Q: A glutamate sits on a helix in the middle of this site. What protein is it part of, and what faces it?

A: The target is a bacterial cytoplasmic protein, possibly one domain of it, and the binder is a nanobody, numbered sequentially along its chain. All structures and binding outcomes here are computed, not measured.

Target: MEDLVPDPRYLLRLAKTTMPYGKYLGTLLVDLPEPYLVWMRQKGFPAGELGAMLQCIYEVKVNGLEYLFDPLRRR

Starting binder: EVQLLESGGGLVQAGDSLRLSCAASGRTSSLGFTGWFRQAPGKEREFVAAISQSGIFTYYADSVKGRFTISRDNAKNTVYLQMNSLKPEDTAIYYCAAATNGTVSAAREANFYDYWGQGTQVTVSS

Folding the sequences together gives this model.
Amino acid sequence: MEDLVPDPRYLLRLAKTTMPYGKYLGTLLVDLPEPYLVWMRQKGFPAGELGAMLQCIYEVKVNGLEYLFDPLRRR
Amino acid sequence: EVQLLESGGGLVQAGDSLRLSCAASGRTSSLGFTGWFRQAPGKEREFVAAISQSGIFTYYADSVKGRFTISRDNAKNTVYLQMNSLKPEDTAIYYCAAATNGTVSAAREANFYDYWGQGTQVTVSS
């Protein structure tokens, strides 16, 4: 079937990154609500690395693949 | 609106490598997936490979898995298809396609894609 397992090093970095501003300041990107990510995508994700990470989180969440982060969130 | 321009096609011998490029312009931040399809004479268009906008999800047709690699450079809005160990059966017109929808389960389907390039010919002689 498809290879849905992304680079573990990048997944770990995503799991450790927090939102640097806005309504969810300090919230882990992986914990952002899906409706908020949908809204951000519709508006356009920010430029640069933050936007790339948000695009990735968006893709994971809207496809029901959040479980990929479960082992990385612990400890 | 998004425009796609393929390049890198040509005539090569079996066993050779080629790298195709798909340069995207226009409203590229709205894209969810970019993929490659190919069509040989007298055959239906078939899926080759796809990559999500973030690059975290990639898919390959079984016939190319292990030989072809899809990648992207978002600073250049360009998606690449590195084709190694080419075979005569890889001969086709290769089309770049892009979709605004990010649904991973549909990324192999031609009808999923909203924008298409004009194609670039790849010919592999034995």

The glutamate is target E59, which hydrogen-bonds with binder S52, Q53 and S54 in CDR2. On either side, CDR1 reaches target R41 and CDR3 reaches target N63.

Q: The first trial mutates the binder with L31Y, S54K and F57I. What happens?

A: L31, in CDR1, grazes target R41. S54 lies against target Q55 and C56 while bonding to E59, and F57, also in CDR2, rests on target E59 and L65. Predicted affinity falls sharply, and no reliable pose emerges. Lysine may crowd the serine's space, but the three effects cannot be separated.

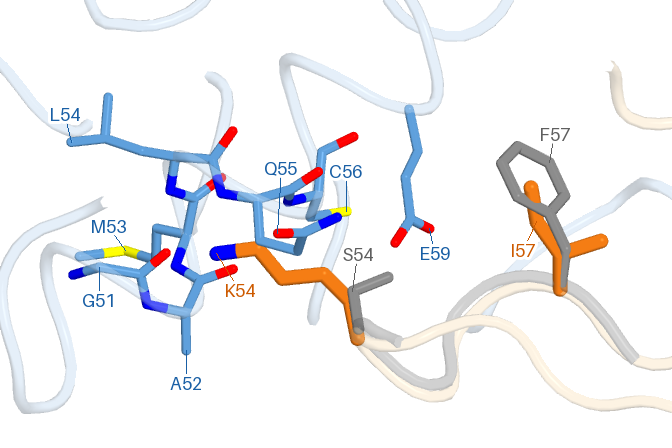
F57I and S54K overlaid on the starting pose near target Q55, C56 and E59, with old side chains gray, new ones orange and target residues blue. Only one of the repeated predictions is pictured each time, with dashes for its possible hydrogen bonds; the text counts only contacts that most of the models share.

Q: What about G32A, S52N, F57Y and V104Y?

A: G32, in CDR1, skims target R41 and E59. S52 and F57 both meet target E59, and V104, in CDR3, contacts target N63 and bonds to it through the backbone. The set is predicted to be strongly deleterious. With the placement uncertain, no single cause stands out.

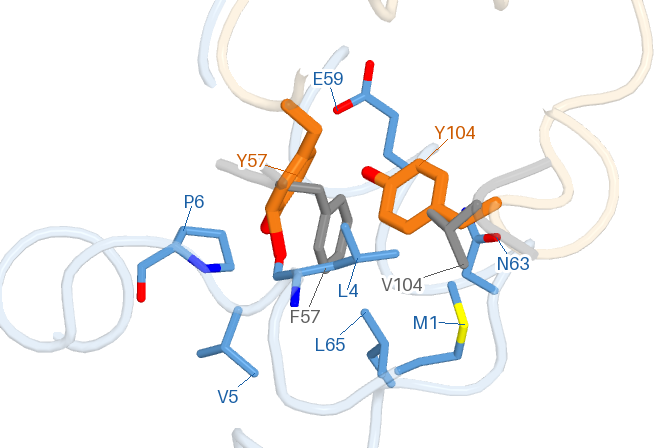
V104Y and F57Y near target L4, E59, N63 and L65.

Q: And S54Y, F57A, Y59W and V104Q?

A: Besides the S54, F57 and V104 contacts, this alters binder Y59, which leans on target L4. Predicted affinity falls steeply, with no dependable pose. Losing both the serine hydroxyl and the phenylalanine ring could undermine CDR2.

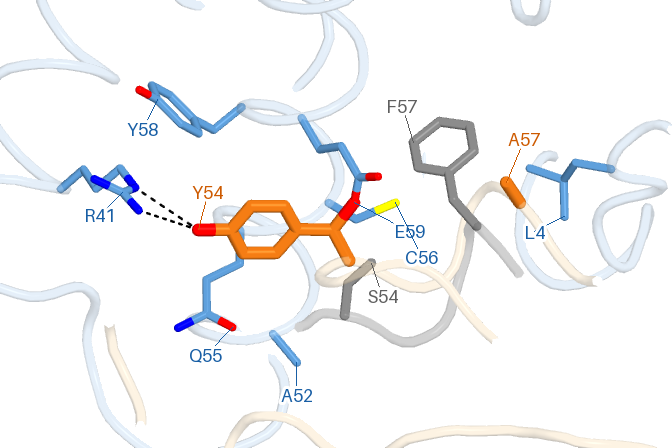
S54Y and F57A near target Q55, C56 and E59.

Q: How do S30A, S54E, F57H and V104L fare?

A: S30, in CDR1, makes a backbone hydrogen bond to target R41; the others meet target E59 or N63. A large fall in affinity is predicted, and the pose is unresolved. One suspect is the new glutamate, which would sit beside target E59's like charge.

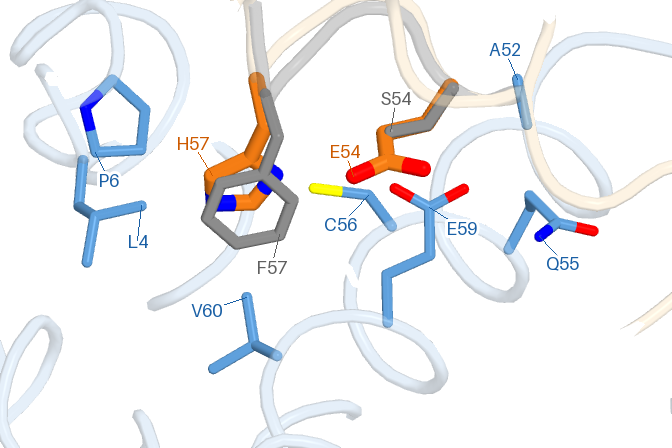
S54E and F57H overlaid on the starting pose near target Q55, C56 and E59.

Q: What does G32M do?

A: The glycine has no side chain and only brushes target R41 and E59. The mutation is predicted to be beneficial and becomes the baseline. Methionine settles against target R41 and Y58, probably filling unused space, although binder T100 loses its backbone bond to R41.

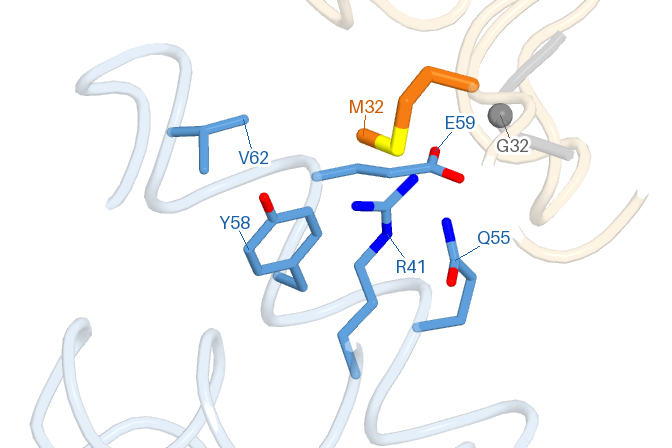
G32M near target R41 and Y58.

Q: Next come S30E, M32H and I56V.

A: S30 and M32 both engage target R41, while I56, in CDR2, covers target P6 and C56. Predicted affinity falls far below the baseline. No trustworthy pose remains to explain why.

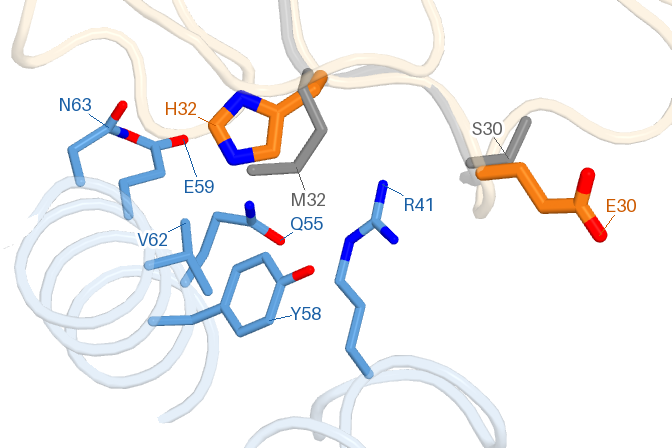
M32H and S30E near target R41, Q55 and Y58.

Q: What of S54R with T58W?

A: S54 bonds to target E59, and binder T58 scarcely reaches target L4. The pair is predicted to be highly deleterious, without a settled pose. Arginine complements glutamate in charge but may be too long here; the tryptophan could also be responsible.

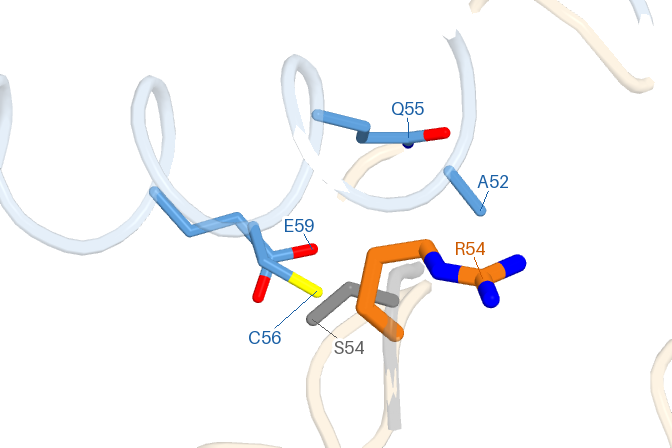
S54R near target A52, Q55, C56 and E59.

Q: And F57R alone?

A: The ring lies across target E59 and L65. Predicted affinity falls heavily, and the binder cannot be placed reliably. This position likely needs nonpolar contact, which a possible salt bridge does not replace.

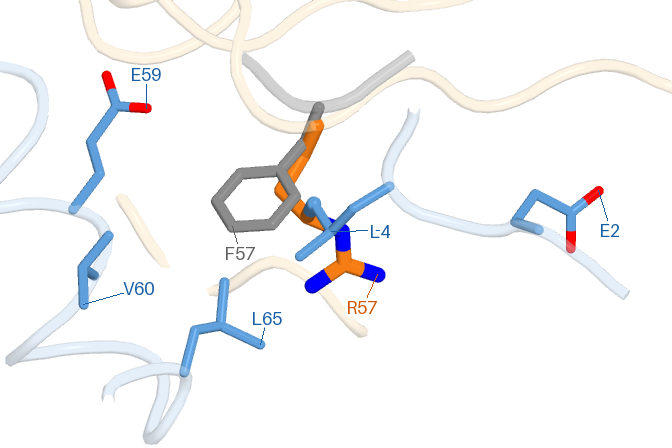
F57R near target E59, V60 and L65.

Q: What follows from M32D and G102P?

A: M32 rests on target R41 and Y58, and G102, in CDR3, bonds through its backbone to target N63. Predicted affinity rises, and both mutations join the baseline. Aspartate forms a salt bridge with target R41 and a hydrogen bond with Q55. Proline keeps the N63 bond and adds contact with target Y58 and V62, perhaps also stiffening the loop. Either or both could supply the gain.

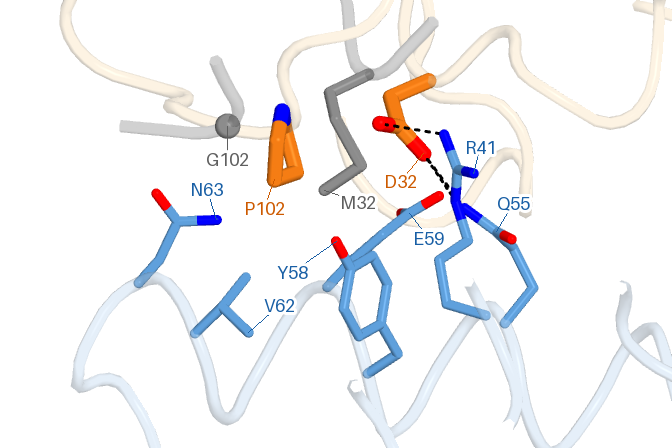
M32D and G102P near target R41, Q55, Y58 and V62.

Q: How about D32Y, S54M, I56E and Y59F?

A: D32 pairs with target R41, S54 bonds to target E59, I56 covers target P6 and C56, and binder Y59 meets target D3 and L4. The predicted effect is severely deleterious, with no credible pose. Removing the salt bridge's acid and putting charge on a nonpolar patch are both plausible costs.

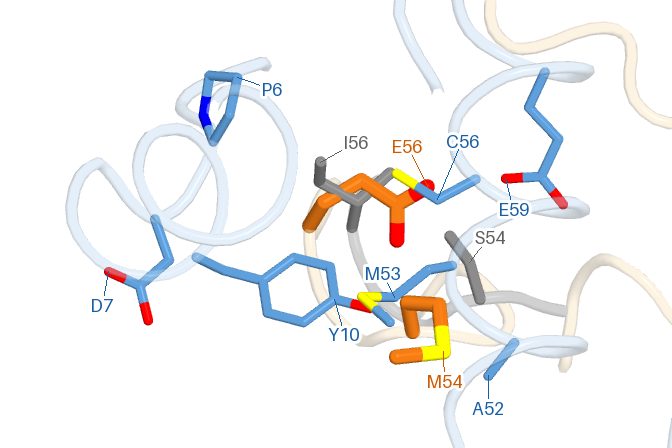
I56E and S54M near target P6, C56 and E59.

Q: And I56V, V104L and S105N?

A: I56 touches target P6 and C56, V104 touches target L4 and N63, and neighbouring S105 has no lasting contact. Predicted affinity falls, so the baseline stays. V56 adds target Y10, L104 keeps N63 but loses L4, and N105 remains unengaged. Binder T100 regains its bond to target R41. These mixed shifts do not clearly explain the decline.

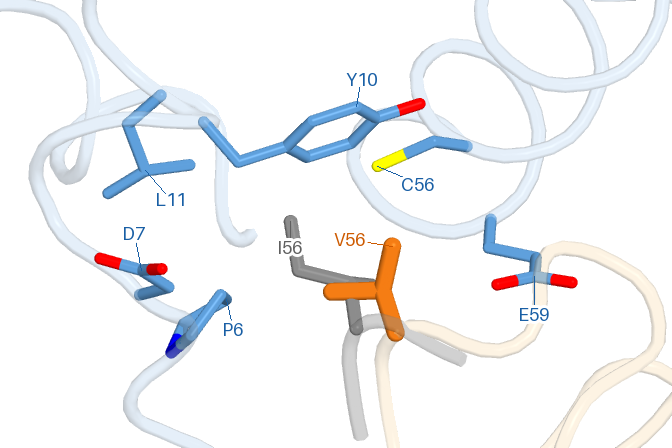
I56V near target P6, Y10 and C56.

Q: What do S54H, F57Y and T103V bring?

A: S54 bonds to target E59, F57 now spans target E59, V60 and L65, and T103, in CDR3, grazes target N63. Predicted affinity falls a long way, leaving the pose in doubt. Histidine's bulk or tyrosine's hydroxyl may fit poorly.

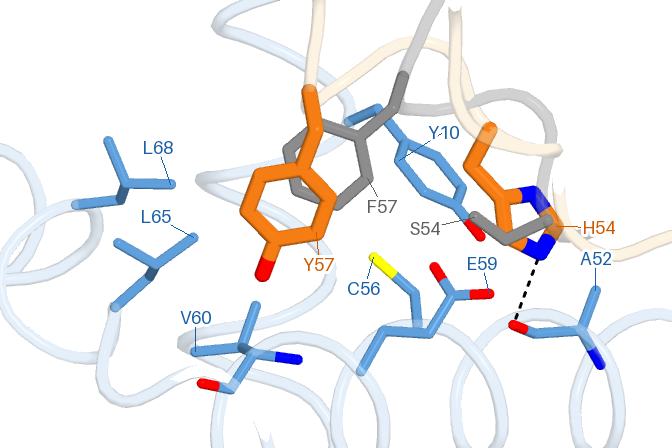
F57Y and S54H near target C56, E59, V60 and L65.

Q: Consider F33I, Q53R and V104L.

A: F33, in CDR1, makes no consistent contact. Q53 lies against target Q55 with a backbone bond to E59, and V104 meets target L4 and N63. Together they are predicted to be beneficial, and all are carried forward. R53 keeps its predecessor's contacts but approaches the like charge of target R41. L104 holds target N63, and I33 stays unengaged. Binder F57 reaches target L68, and binder S29 replaces S30 in bonding to target R41. A subtle reseating may help, though the cause is unclear.

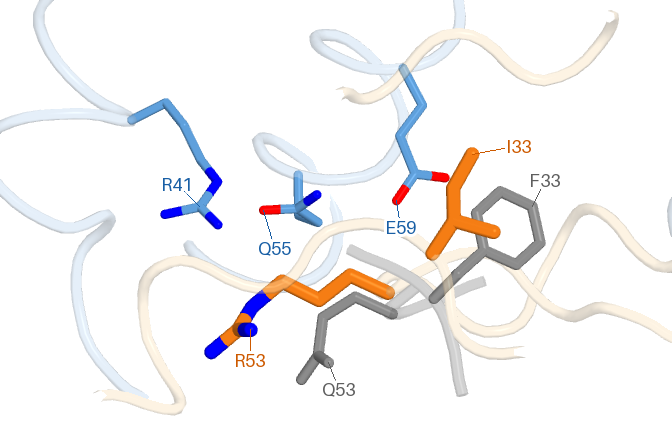
Q53R and F33I near target R41, Q55 and E59.

Q: What about S30H, L31T, S54V and F57S?

A: S30 and L31 only skim target R41. S54 still bonds to target E59, and F57 contacts target L4, E59, V60, L65 and L68. Affinity is predicted to fall drastically, and no convincing pose appears. Valine cannot hydrogen-bond through its side chain, and serine probably cannot cover the ring's patch.

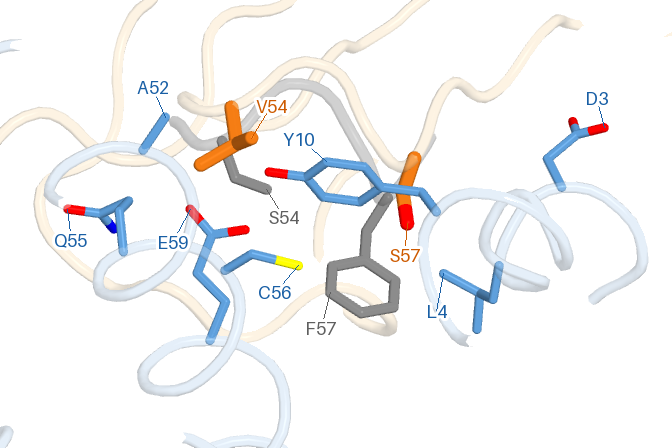
S54V and F57S near target L4, C56 and E59.

Q: And L31I, D32G and R53Q?

A: L31 brushes target R41, D32 bonds to target R41 and Q55, and R53 meets target Q55 and E59. The combination is predicted to be deleterious and is dropped. I31 remains peripheral and Q53 removes the repulsion, but G32 forfeits both of the aspartate's bonds. That loss probably outweighs the restored backbone bonds from binder S30 and T100 to target R41, which replace that of S29.

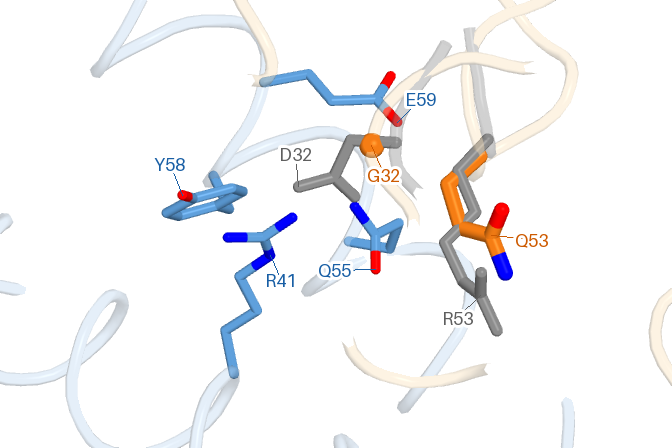
R53Q and D32G near target R41, Q55 and E59.

Q: How do L31I, I56V, T103K and E109R do?

A: L31 and T103 lightly touch target R41 and N63 respectively. I56 now covers target P6, Y10 and C56, and E109, in CDR3, has no regular partner. Predicted affinity rises, making this the baseline. The new residues show much the same contacts, and binder D32 loses its bond to target Q55, so contacts do not explain the gain. Added positive charge might suit the target's nearby acids.

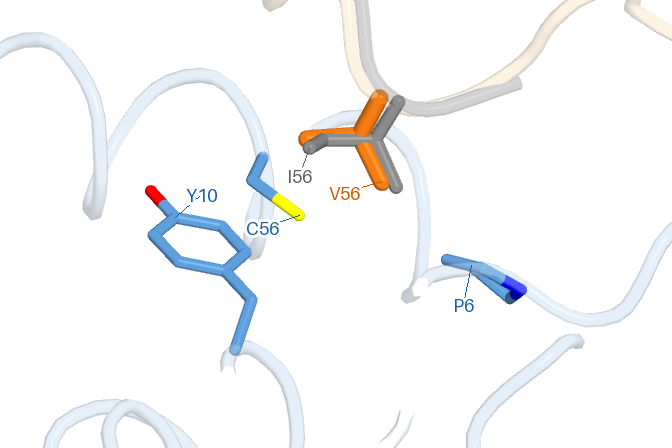
I56V near target P6, Y10 and C56.

Q: What does P102W do?

A: The proline sits against target Y58 and V62, with a backbone bond to N63. The mutation is predicted to be strongly deleterious. Tryptophan keeps that bond but trades Y58 and V62 for contact with target N63 and L65. Binder F57 loses its packing against target E59, and binder L104 its packing against N63. The large ring seems to displace its neighbours.

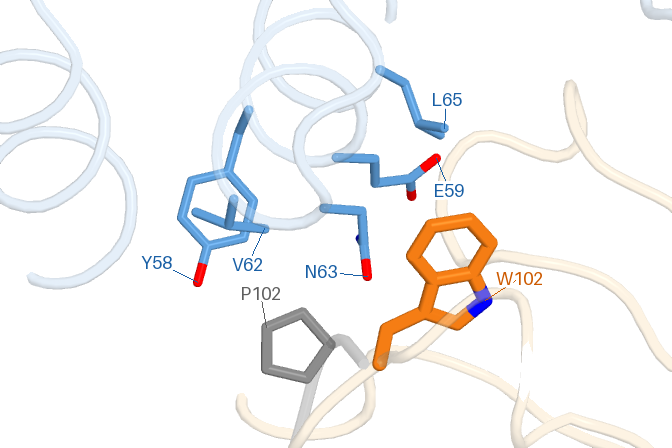
P102W near target Y58, V62, N63 and L65.

Q: Which design is best overall?

A: The baseline from trial 16, whose predicted affinity is far above the start's and whose modelled interface is confident. It carries L31I, G32D, F33I, Q53R, I56V, G102P, T103K, V104L and E109R.

Final binder: EVQLLESGGGLVQAGDSLRLSCAASGRTSSIDITGWFRQAPGKEREFVAAISRSGVFTYYADSVKGRFTISRDNAKNTVYLQMNSLKPEDTAIYYCAAATNPKLSAARRANFYDYWGQGTQVTVSS

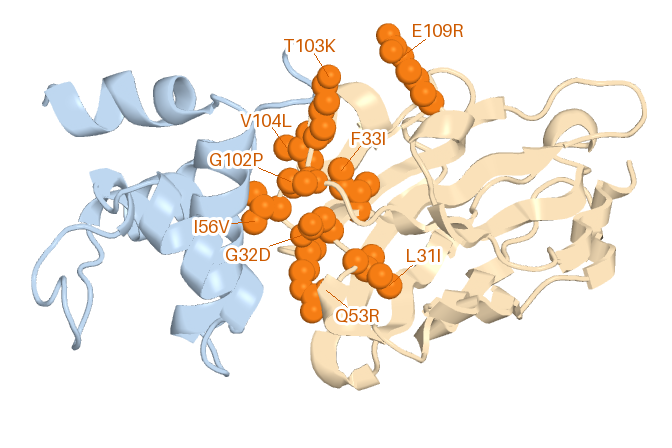
The final complex, with the target pale blue, the binder pale orange and side chains that differ from the start as orange spheres.

Q: What does this target want from a binder?

A: The predictions favor small hydroxyl side chains at binder positions 52 and 54, bonding to target E59. They favor phenylalanine at 57 against target V60, L65 and L68, and a branched nonpolar residue at 56 over target P6, Y10 and C56. At 32, aspartate pairs with target R41, while methionine also improves on glycine. Compact proline at 102 fits target Y58 and V62, and the backbone at 102 and 104 holds target N63. At the edge, binder K65 and R108 form salt bridges with target D3.

The predictions argue against arginine at 57 and tryptophan at 102, each tested alone. They also discourage replacing S54 or otherwise changing F57, although those mutations always come with others.